User: The target is an integrase-like protein from Fibrobacter, possibly just one domain of it, and the binder is a nanobody.

Target sequence: MDVGPSAPPMMPMDAASPSENPPNATHRKYPYLLRGVKVTHVNQEWSTDITYIRLKHGFVYLTAIIDWYSRRILAWRLSNSLSSDFCVDVLLEAVGKYGWPEVFNTDQGSQYTSEKFTKCFEDEGCTAKLSMDGKGRSLDNVYIERFWRTLKYEDIYLKGYMDMKECFKGIKSFIDRYNDRRRHSSLENHTPSEVYFNHVVLKVAA

Starting nanobody: DVQLQASGGGSVQAGGSLRLSCVASQNISDFYQMGWYRQVPGSQRERVALIYLYGISYAGSVEGRFTISRDNAKNSIYLQMNNLKPEDSAVYYCRALTRNFYWGQGTQVTVSS

Modelled complex:
């Protein structure tokens, strides 16, 4: 029950990129920009991902945007459909609250390669570079995958939410506590919100 | 749909000041972003100032001279423009970000030497 595979460990920042080549031009609309990059400050790197959540009465999709340095969940959405509107809405909420990151990273799922999504990064107000993972993603999603595991094992699997409305309230409560009250050893025992809002400077990044 | 009405443009001598206003047709308290752009004929529109929930961003050419502010009660944002230069002459547009991008009509600012 609780013995499912764990998320990959956090990998060294200077590790070589995964051995897979960048996707060819017909697959990948945007280059991969995170090879060899160290994460040293908030809003340097954001990533997004989609997971699904089993409910007693069906499934929902959850997407979120995470800031790598602080581990803070910046925005999230639930939906009963997998569409580019879903991903655009969460992106626009995050950038409307926090401004643009230096780099925004996604996989090459159809929701992220759609014209509707990619045009957000061509907007006159956008200062971010869009980066897309190659086939067989490896280490770049470890931050959000670790969050998915934490959410599922500590909340979703224990609560067994009935429907989307109940799930929304539960996830909102969990993410608020995760951001504002959960202390991480990798953040020198600070919360994601403390690190994100510049209450704390991590010595490893200096 | 969101409608934006920009006003407050006009002619001023270099070194002068103007204050632009943009009134939205809906409650702006939940808008993701609002801001000001400007355009000289024949050129691309350029960002002037954006206001987010947790911050403000200015173009380098106006930082220290322009100040953006928001008044949720009046559904408005403002751009206080001080120490104006002839190169600030442009049509200024208000913009809002909700689920979509919305543009207001422009208001002309003309700064003479």
């Amino acid at each position: 029950m609780d013995v499912g595979p764990s998320a990959p460990p956090m990998m060294p920042m200077d590790a070589a990129s995964p051995s897979e080549n960048p996707p060819n031009a017909t697959h990948r609309k945007y280059p991969y920009l995170l090879r060899g990059v160290k994460v040293t400050h908030v809003n340097q790197e954001w990533s997004t991902d989609i997971t699904y959540i089993r409910l007693k009465h069906g499934f929902v999709y959850l997407t979120a945007i995470i800031d790598w340095y602080s581990r803070r969940i910046l925005a999230w959405r639930l939906s009963n459909s997998l569409s580019s509107d879903f991903c655009v809405d969460v992106l626009l909420e995050a950038v409307g609250k926090y401004g643009w990151p230096e780099v925004f990273n996604t996989d090459q799922g159809s929701q992220y390669t759609s014209e509707k999504f990619t045009k957000c990064f061509e907007d006159e107000g956008c200062t971010a570079k869009l980066s897309m993972d190659g086939k067989g993603r490896s280490l770049d999603n470890v931050y959000i995958e670790r969050f998915w595991r934490t959410l599922k094992y500590e909340d979703i699997y224990l609560k067994g939410y009935m429907d989307m409305k109940e799930c929304f309230k539960g996830i909102k409560s969990f993410i608020d506590r995760y951001n504002d009250r959960r202390r991480h050893s990798s953040l020198e025992n600070h919360t994601p919100s403390e690190v994100y809002f510049n209450h704390v400077v991590l010595k490893v990044a200096a | 749909d969101v409608q934006l009405q920009a006003s407050g443009g006009g002619s001023v001598q270099a070194g002068g000041s103007l204050r632009l206003s943009c009134v939205a047709s809906q409650n702006i308290s939940d808008f993701y972003q609002m801001g000001w752009y400007r355009q000289v004929p024949g050129s691309q529109r350029e960002r002037v100032a954006l206001i987010y929930l947790y911050g403000i961003s200015y173009a380098g050419s106006v930082e220290g001279r322009f100040t953006i502010s928001r008044d949720n009660a009046k559904n408005s944002i403002y751009l206080q423009m001080n120490n104006l230069k002839p190169e600030d002459s442009a049509v200024y547009y208000c913009r809002a970000l909700t689920r979509n991008f919305y543009w207001g009509q422009g208001t002309q600012v003309t700064v003479s030497s």

Where does it sit?

Expert: On a largely helical patch of the target, including Leu92, Gly96, Lys97 and Tyr98, along with Arg77 on a strand and Asp123 and Glu124 in a loop. Numbering is sequential along each chain, with no antibody scheme. Every structure and binding change here is a computed prediction, not a measurement. Each round mutates the baseline, the best nanobody so far.

User: Would changing tyrosine 54 to leucine strengthen the nanobody's grip?

Expert: No, the predicted grip weakens. In CDR2, Tyr54 lies against the target's Lys97, Tyr98 and Phe197, and forms a backbone hydrogen bond with Lys97. Leucine may fit this surface less well, but the variant has no reliable pose to inspect.

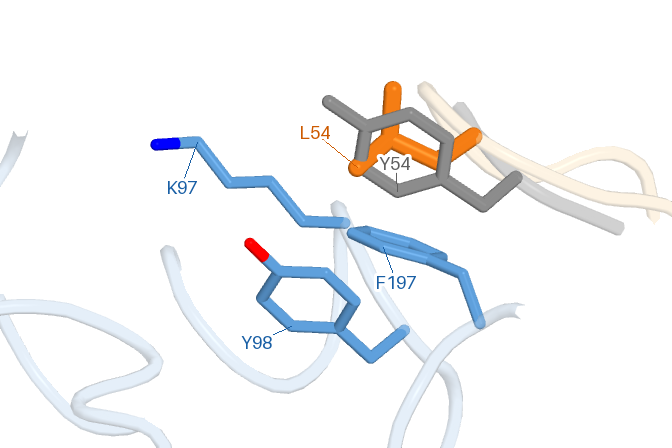
Tyrosine 54 to leucine beside target Lys97, Tyr98 and Phe197, with the old side chain gray, the new one orange and target residues blue. The close-ups each come from a single predicted structure, whose polar contacts are dashed; the description keeps to bonds found in a majority of the models.

User: After glutamine 33 to glycine, tyrosine 52 to glutamine and leucine 53 to arginine, how well does it bind?

Expert: Probably far less well. Gln33 in CDR1 only grazes the target, but in CDR2 Tyr52 covers target Gly96 and Gly99, and Leu53 rests on target Lys97. Arginine could repel that lysine, though the variant's placement is uncertain and no single mutation can be blamed.

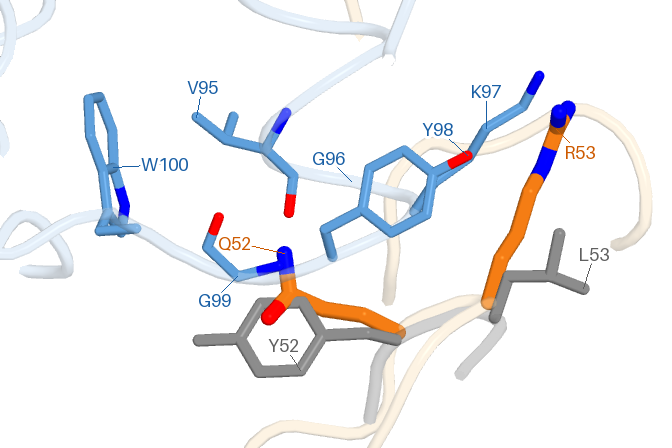
Tyrosine 52 to glutamine and leucine 53 to arginine, overlaid on the baseline pose near target Val95 through Trp100.

User: Is a variant with tyrosine 32 to phenylalanine, leucine 53 to aspartate and tyrosine 54 to leucine expected to keep, gain or lose binding?

Expert: It is likely to lose a great deal, and its pose is unresolved. Tyr32 in CDR1 hydrogen-bonds to target Arg77, which phenylalanine cannot do, while aspartate replaces a nonpolar contact with a charge. Leu54 is already unfavourable alone, and the other two effects can't be separated.

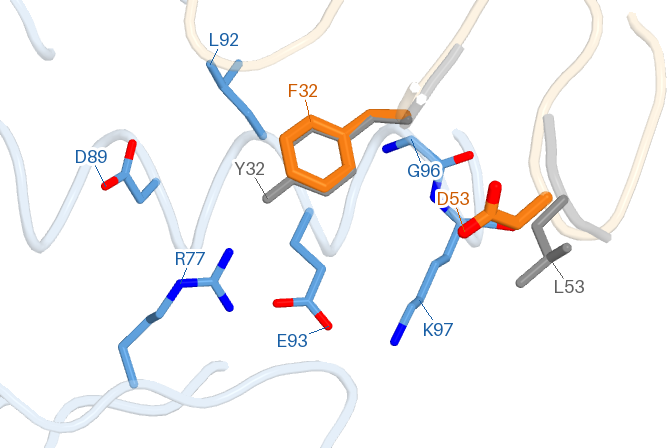
Tyrosine 32 to phenylalanine and leucine 53 to aspartate, overlaid on the baseline pose near target Arg77, Leu92 and Lys97.

User: Briefly: leucine 97 to aspartate and binding?

Expert: It is predicted to impair it. The nanobody's Leu97, in CDR3, meets the target's Leu92. No dependable pose emerges, but burying a charge against that hydrophobic side chain is plausibly costly.

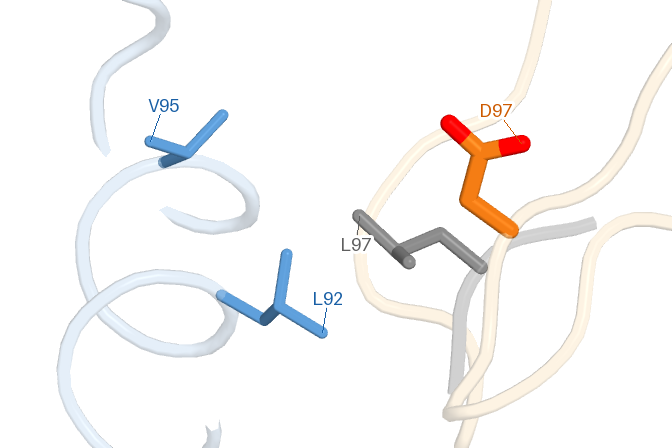
Leucine 97 to aspartate beside target Leu92 and Val95.

User: What's the binding outcome of tyrosine 54 to phenylalanine?

Expert: No meaningful shift is predicted. Phe54 keeps the backbone bond to target Lys97 and the packing on Lys97 and Tyr98, losing only Phe197. The hydroxyl seems dispensable, and the baseline keeps tyrosine.

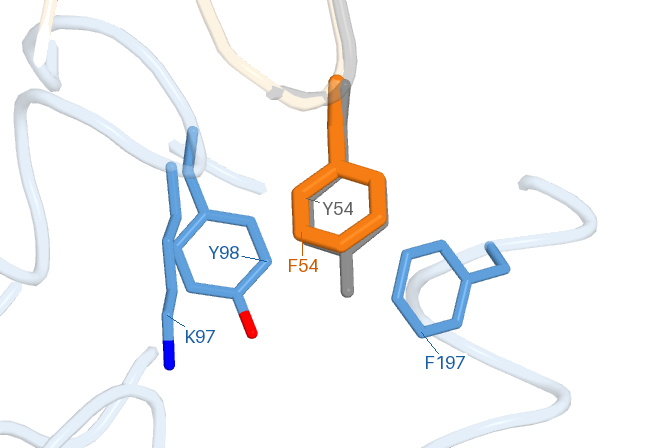
Tyrosine 54 to phenylalanine beside target Lys97, Tyr98 and Phe197.

User: What's the verdict on tyrosine 52 to proline?

Expert: Unfavourable, with weaker predicted binding and no trustworthy pose. Proline probably cannot reach across target Gly96 and Gly99 as tyrosine does, and its constrained backbone may distort CDR2.

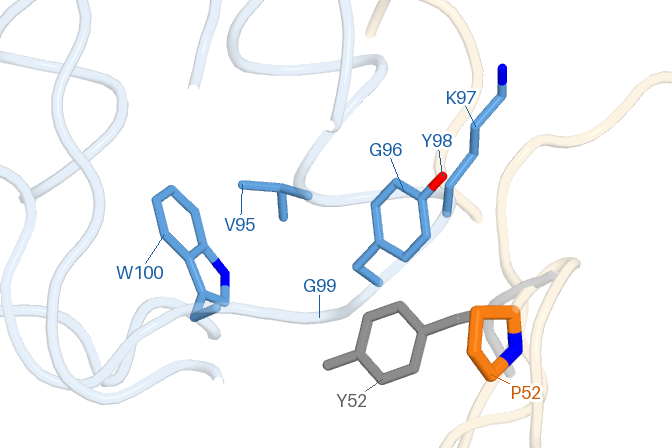
Tyrosine 52 to proline near target Val95 through Trp100.

User: Would tyrosine 32 to aspartate tighten the grip?

Expert: No, it is expected to loosen it. Besides bonding to target Arg77, the Tyr32 ring lies on target Leu92 and Glu93. The new pose is unclear, but aspartate would give up that packing and bring a negative charge near the glutamate.

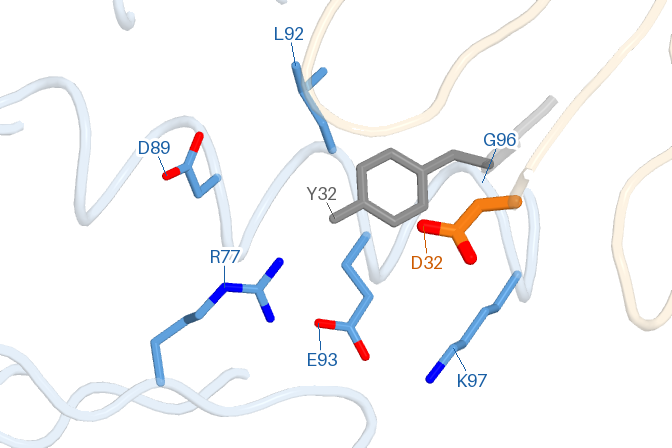
Tyrosine 32 to aspartate near target Arg77, Asp89, Leu92 and Glu93.

User: After leucine 53 to serine, how well does it bind?

Expert: Probably about as well as before. Ser53 keeps the backbone hydrogen bond to target Gly96, adds one to Lys97 and still touches that lysine. Meanwhile, the nanobody's Tyr32 trades target Arg77 and Leu92 for Gly96. Backbone bonds need no particular side chain, which may explain the tolerance. The baseline keeps leucine.

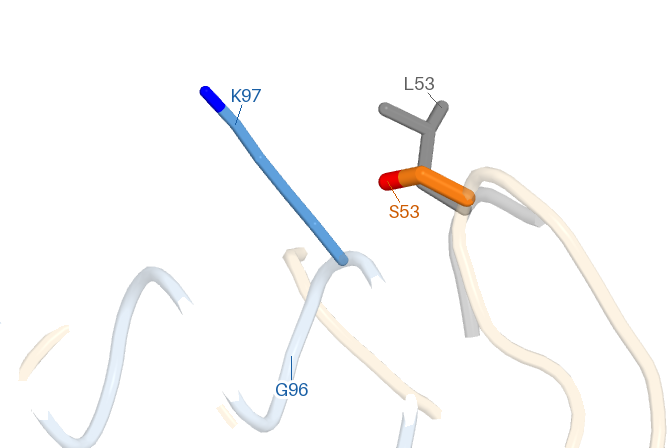
Leucine 53 to serine beside target Gly96 and Lys97.

User: Should tyrosine 32 to arginine, glutamine 33 to tryptophan and tyrosine 54 to lysine together keep, gain or lose binding?

Expert: They are likely to lose binding. Two packing rings give way to positive charges, near target Arg77 and Lys97 respectively, and a bulky tryptophan enters beside target Val95 and Gly96. Repulsion or crowding could contribute, but no clear pose settles it.

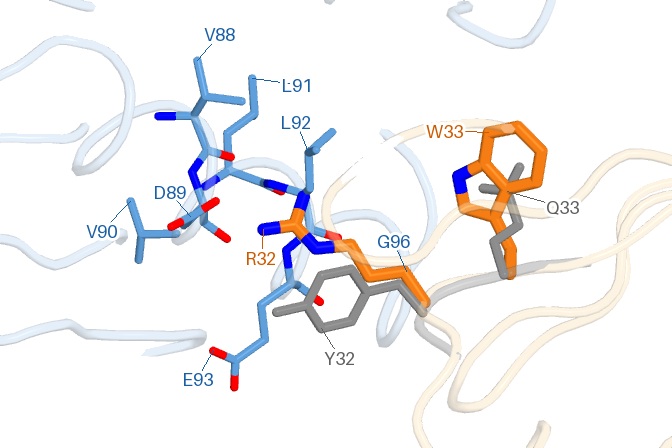
Tyrosine 32 to arginine and glutamine 33 to tryptophan, overlaid on the baseline pose near target Asp89, Leu92, Glu93 and Gly96.

User: Briefly: glutamine 33 to asparagine, leucine 97 to isoleucine and phenylalanine 101 to leucine?

Expert: They greatly improve predicted binding, and all three enter the baseline. Asn33 sits against target Gly96 and hydrogen-bonds to its backbone, where glutamine only brushed past. Ile97 holds target Leu92 and adds Gly96. Leu101 in CDR3 keeps target Asp123 and also reaches Leu92.

The framework's Trp103 gains a hydrogen bond to target Asp123, while a few contacts go, including Leu53's backbone bond to target Gly96. A closer fit around Leu92 and Gly96 may explain the gain, but the credit belongs to the set.

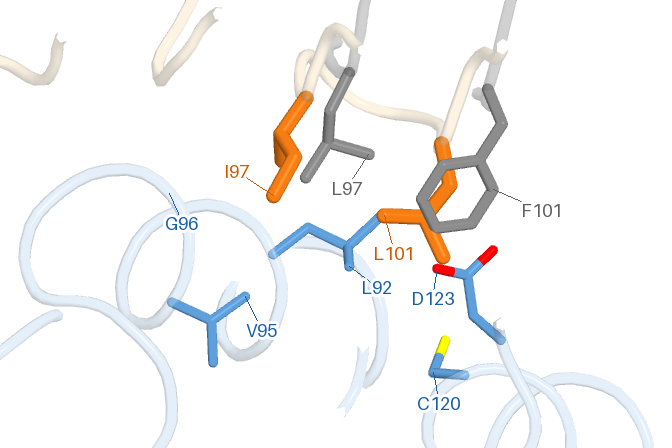
Phenylalanine 101 to leucine and leucine 97 to isoleucine near target Leu92, Gly96, Cys120 and Asp123.

User: What's the binding outcome of tyrosine 54 to asparagine?

Expert: A predicted improvement, so Asn54 joins the baseline. Tyrosine leans on target Lys97, Tyr98 and Phe197, whereas asparagine makes no consistent contact. The contacts don't explain the gain, though the ring is evidently not required in this background.

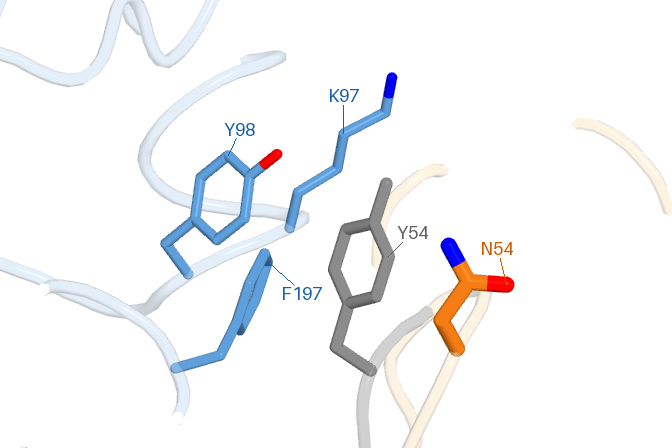
Tyrosine 54 to asparagine near target Lys97, Tyr98 and Phe197.

User: What's the verdict on tyrosine 52 to leucine?

Expert: Strongly favourable in the predictions, and it is carried forward. Tyr52 at this stage touches target Gly96, Lys97 and Tyr98, while Leu52 settles on Lys97, Tyr98 and Gly99. The nanobody's Tyr32 leaves target Gly96, and its Arg99 in CDR3 gains contact with target Asp89. The smaller hydrophobic side chain may let the whole nanobody seat better.

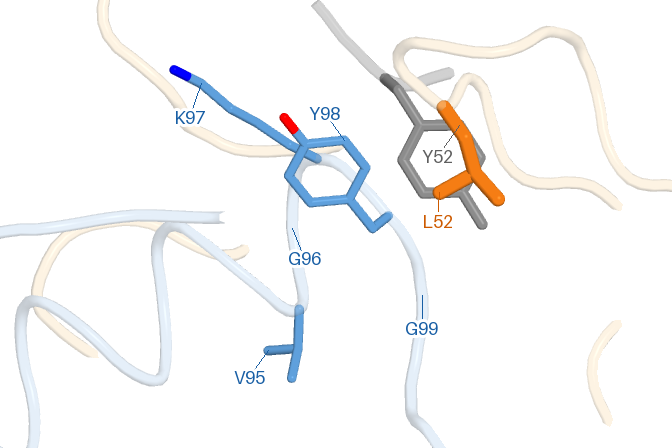
Tyrosine 52 to leucine near target Val95 through Gly99.

User: Would threonine 98 to valine strengthen the grip?

Expert: No, the modelled grip is much weaker, with no reliable pose. Thr98 in CDR3 scarcely reaches target Leu92, so direct contacts don't account for this. Valine is similar in size but lacks the hydroxyl, which may help shape the loop.

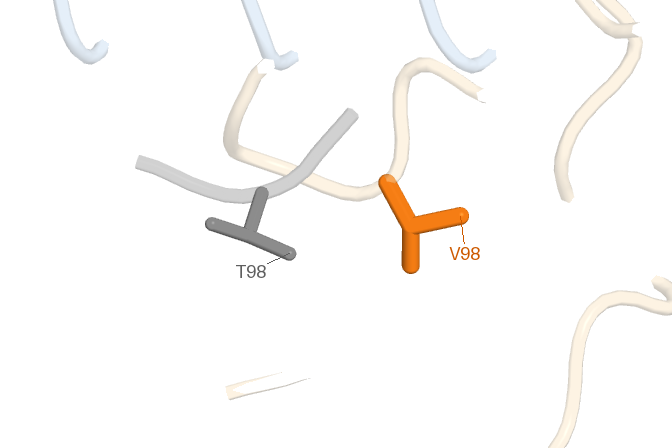
Threonine 98 to valine, with no target residue close enough to be drawn.

User: After leucine 52 to isoleucine, how well does it bind?

Expert: Probably far less well. The nanobody shifts, and Ile52 has no lasting contact in place of leucine's hold on target Lys97, Tyr98 and Gly99. Hydrogen bonds from Tyr32 to target Asp89 and from Leu53 to target Lys97 also go. Isoleucine branches closer to the backbone, suggesting that shape matters here as well as hydrophobicity.

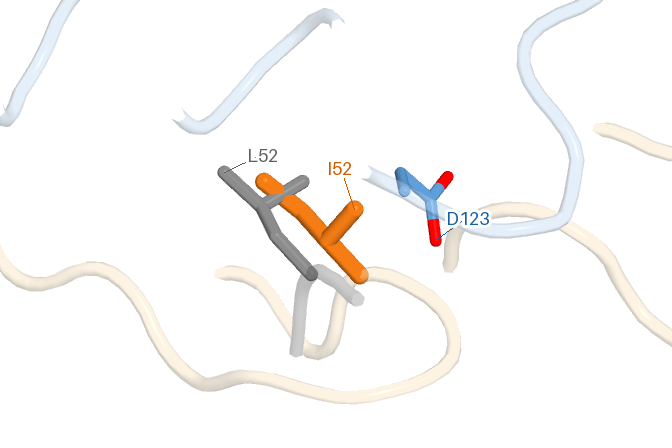
Leucine 52 to isoleucine, with the old binder overlaid on the new pose and target Asp123 drawn.

User: Are leucine 52 to arginine, leucine 53 to methionine and arginine 99 to lysine expected to keep, gain or lose binding?

Expert: They are likely to lose much of it. Locally, little is missing: Arg52 keeps leucine's partners and adds a hydrogen bond to the target's Gly96 backbone, Met53 keeps its contacts, and Lys99 retains the salt bridge to target Asp89, though not the packing.

However, the pose moves, separating the nanobody's Tyr32, Asn33 and Tyr37 from some of their target contacts. New ones apparently don't compensate, and the responsible mutation isn't isolated.

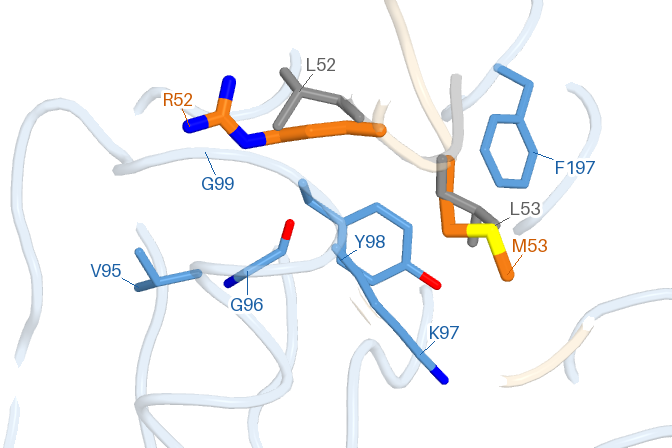
Leucine 52 to arginine and leucine 53 to methionine near target Val95 through Gly99 and Phe197.

User: Briefly: leucine 52 to glutamine and binding?

Expert: It impairs predicted binding. Gln52 only skims the target from Val95 to Gly99, so a polar tip seems a poor substitute for leucine's packing. Tyr32 also loses its hydrogen bond to target Asp89, and the nanobody's Arg99 no longer packs against that aspartate.

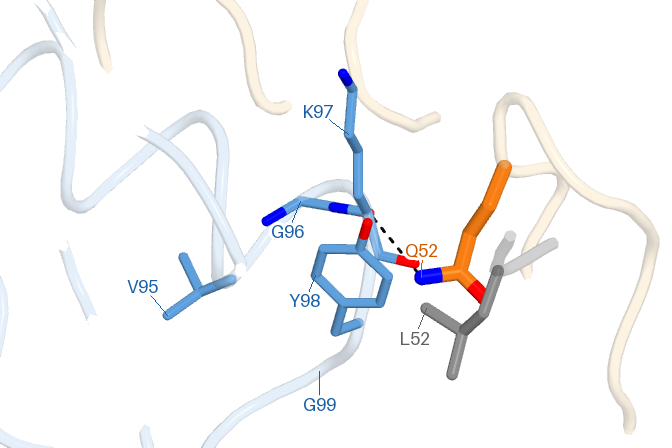
Leucine 52 to glutamine near target Val95 through Gly99.

User: What's the binding outcome of tyrosine 32 to threonine?

Expert: A large predicted reduction, with the pose left uncertain. In this baseline Tyr32 hydrogen-bonds to target Arg77 and Asp89 while lying across Leu92 and Glu93. Threonine has a hydroxyl too, but presumably lacks the reach and surface for both jobs.

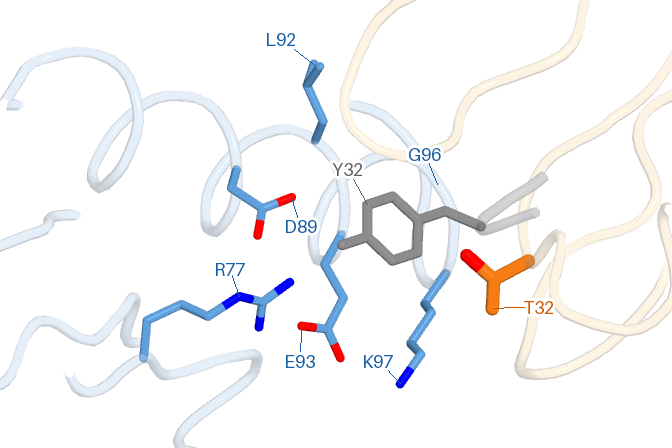
Tyrosine 32 to threonine, overlaid on the baseline pose near target Arg77, Asp89, Leu92 and Glu93.

User: What's the verdict on tyrosine 32 to arginine, leucine 52 to alanine and arginine 99 to serine?

Expert: Very unfavourable, with much weaker predicted binding and no convincing pose. The variant gives up the ring on target Leu92, most of the side chain against target Lys97 and Tyr98, and the salt bridge to target Asp89. Any of these could contribute.

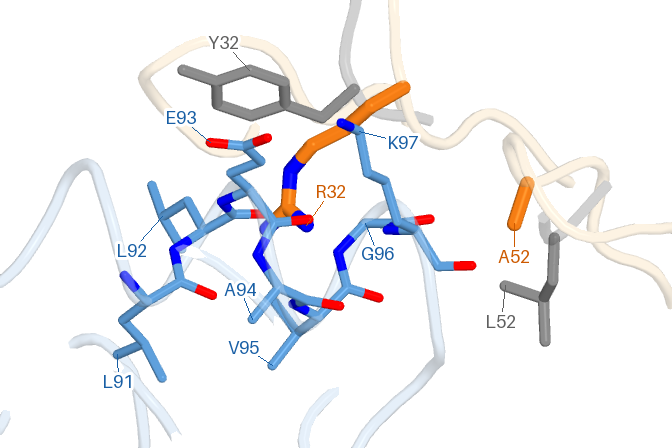
Tyrosine 32 to arginine and leucine 52 to alanine, overlaid on the baseline pose near target Leu91 through Lys97.

User: Which design comes out best overall?

Expert: The one carrying Asn33, Leu52, Asn54, Ile97 and Leu101. It is predicted to bind far better than the starting nanobody, with a confidently modelled interface.

Its sequence: DVQLQASGGGSVQAGGSLRLSCVASQNISDFYNMGWYRQVPGSQRERVALILLNGISYAGSVEGRFTISRDNAKNSIYLQMNNLKPEDSAVYYCRAITRNLYWGQGTQVTVSS

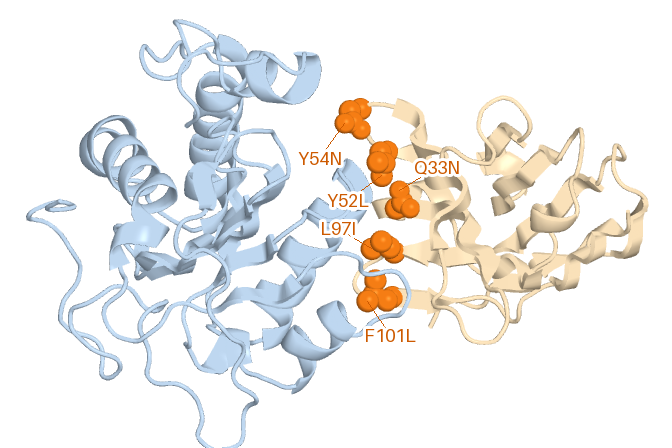
The whole final complex, with the target pale blue, the nanobody pale orange and side chains that differ from the start as orange spheres.

User: What does this target want from a binder?

Expert: The predictions favour nonpolar cover for the target's Leu92, supplied by the nanobody's Ile97, Leu101 and Tyr32, with that tyrosine also bonding to target Arg77 and Asp89. The short, polar Asn33 meets the target's Gly96 backbone, although it, Ile97 and Leu101 are supported only as a group. Against target Lys97 through Gly99, leucine is the best side chain tried at position 52. Position 53 contributes a backbone bond and tolerates serine in the starting design, while 54 does well with asparagine.

The target's acidic Asp89, Asp123 and Glu124 pair with the nanobody's Arg99, Arg95 and framework Arg45 respectively, with Trp103 alongside, though none of these is tested alone.

The predictions argue against aspartate or threonine at nanobody position 32, proline, isoleucine or glutamine at 52, leucine at 54 in the starting design, and aspartate at 97. They also favour keeping the nanobody's Thr98, despite how little it touches the target.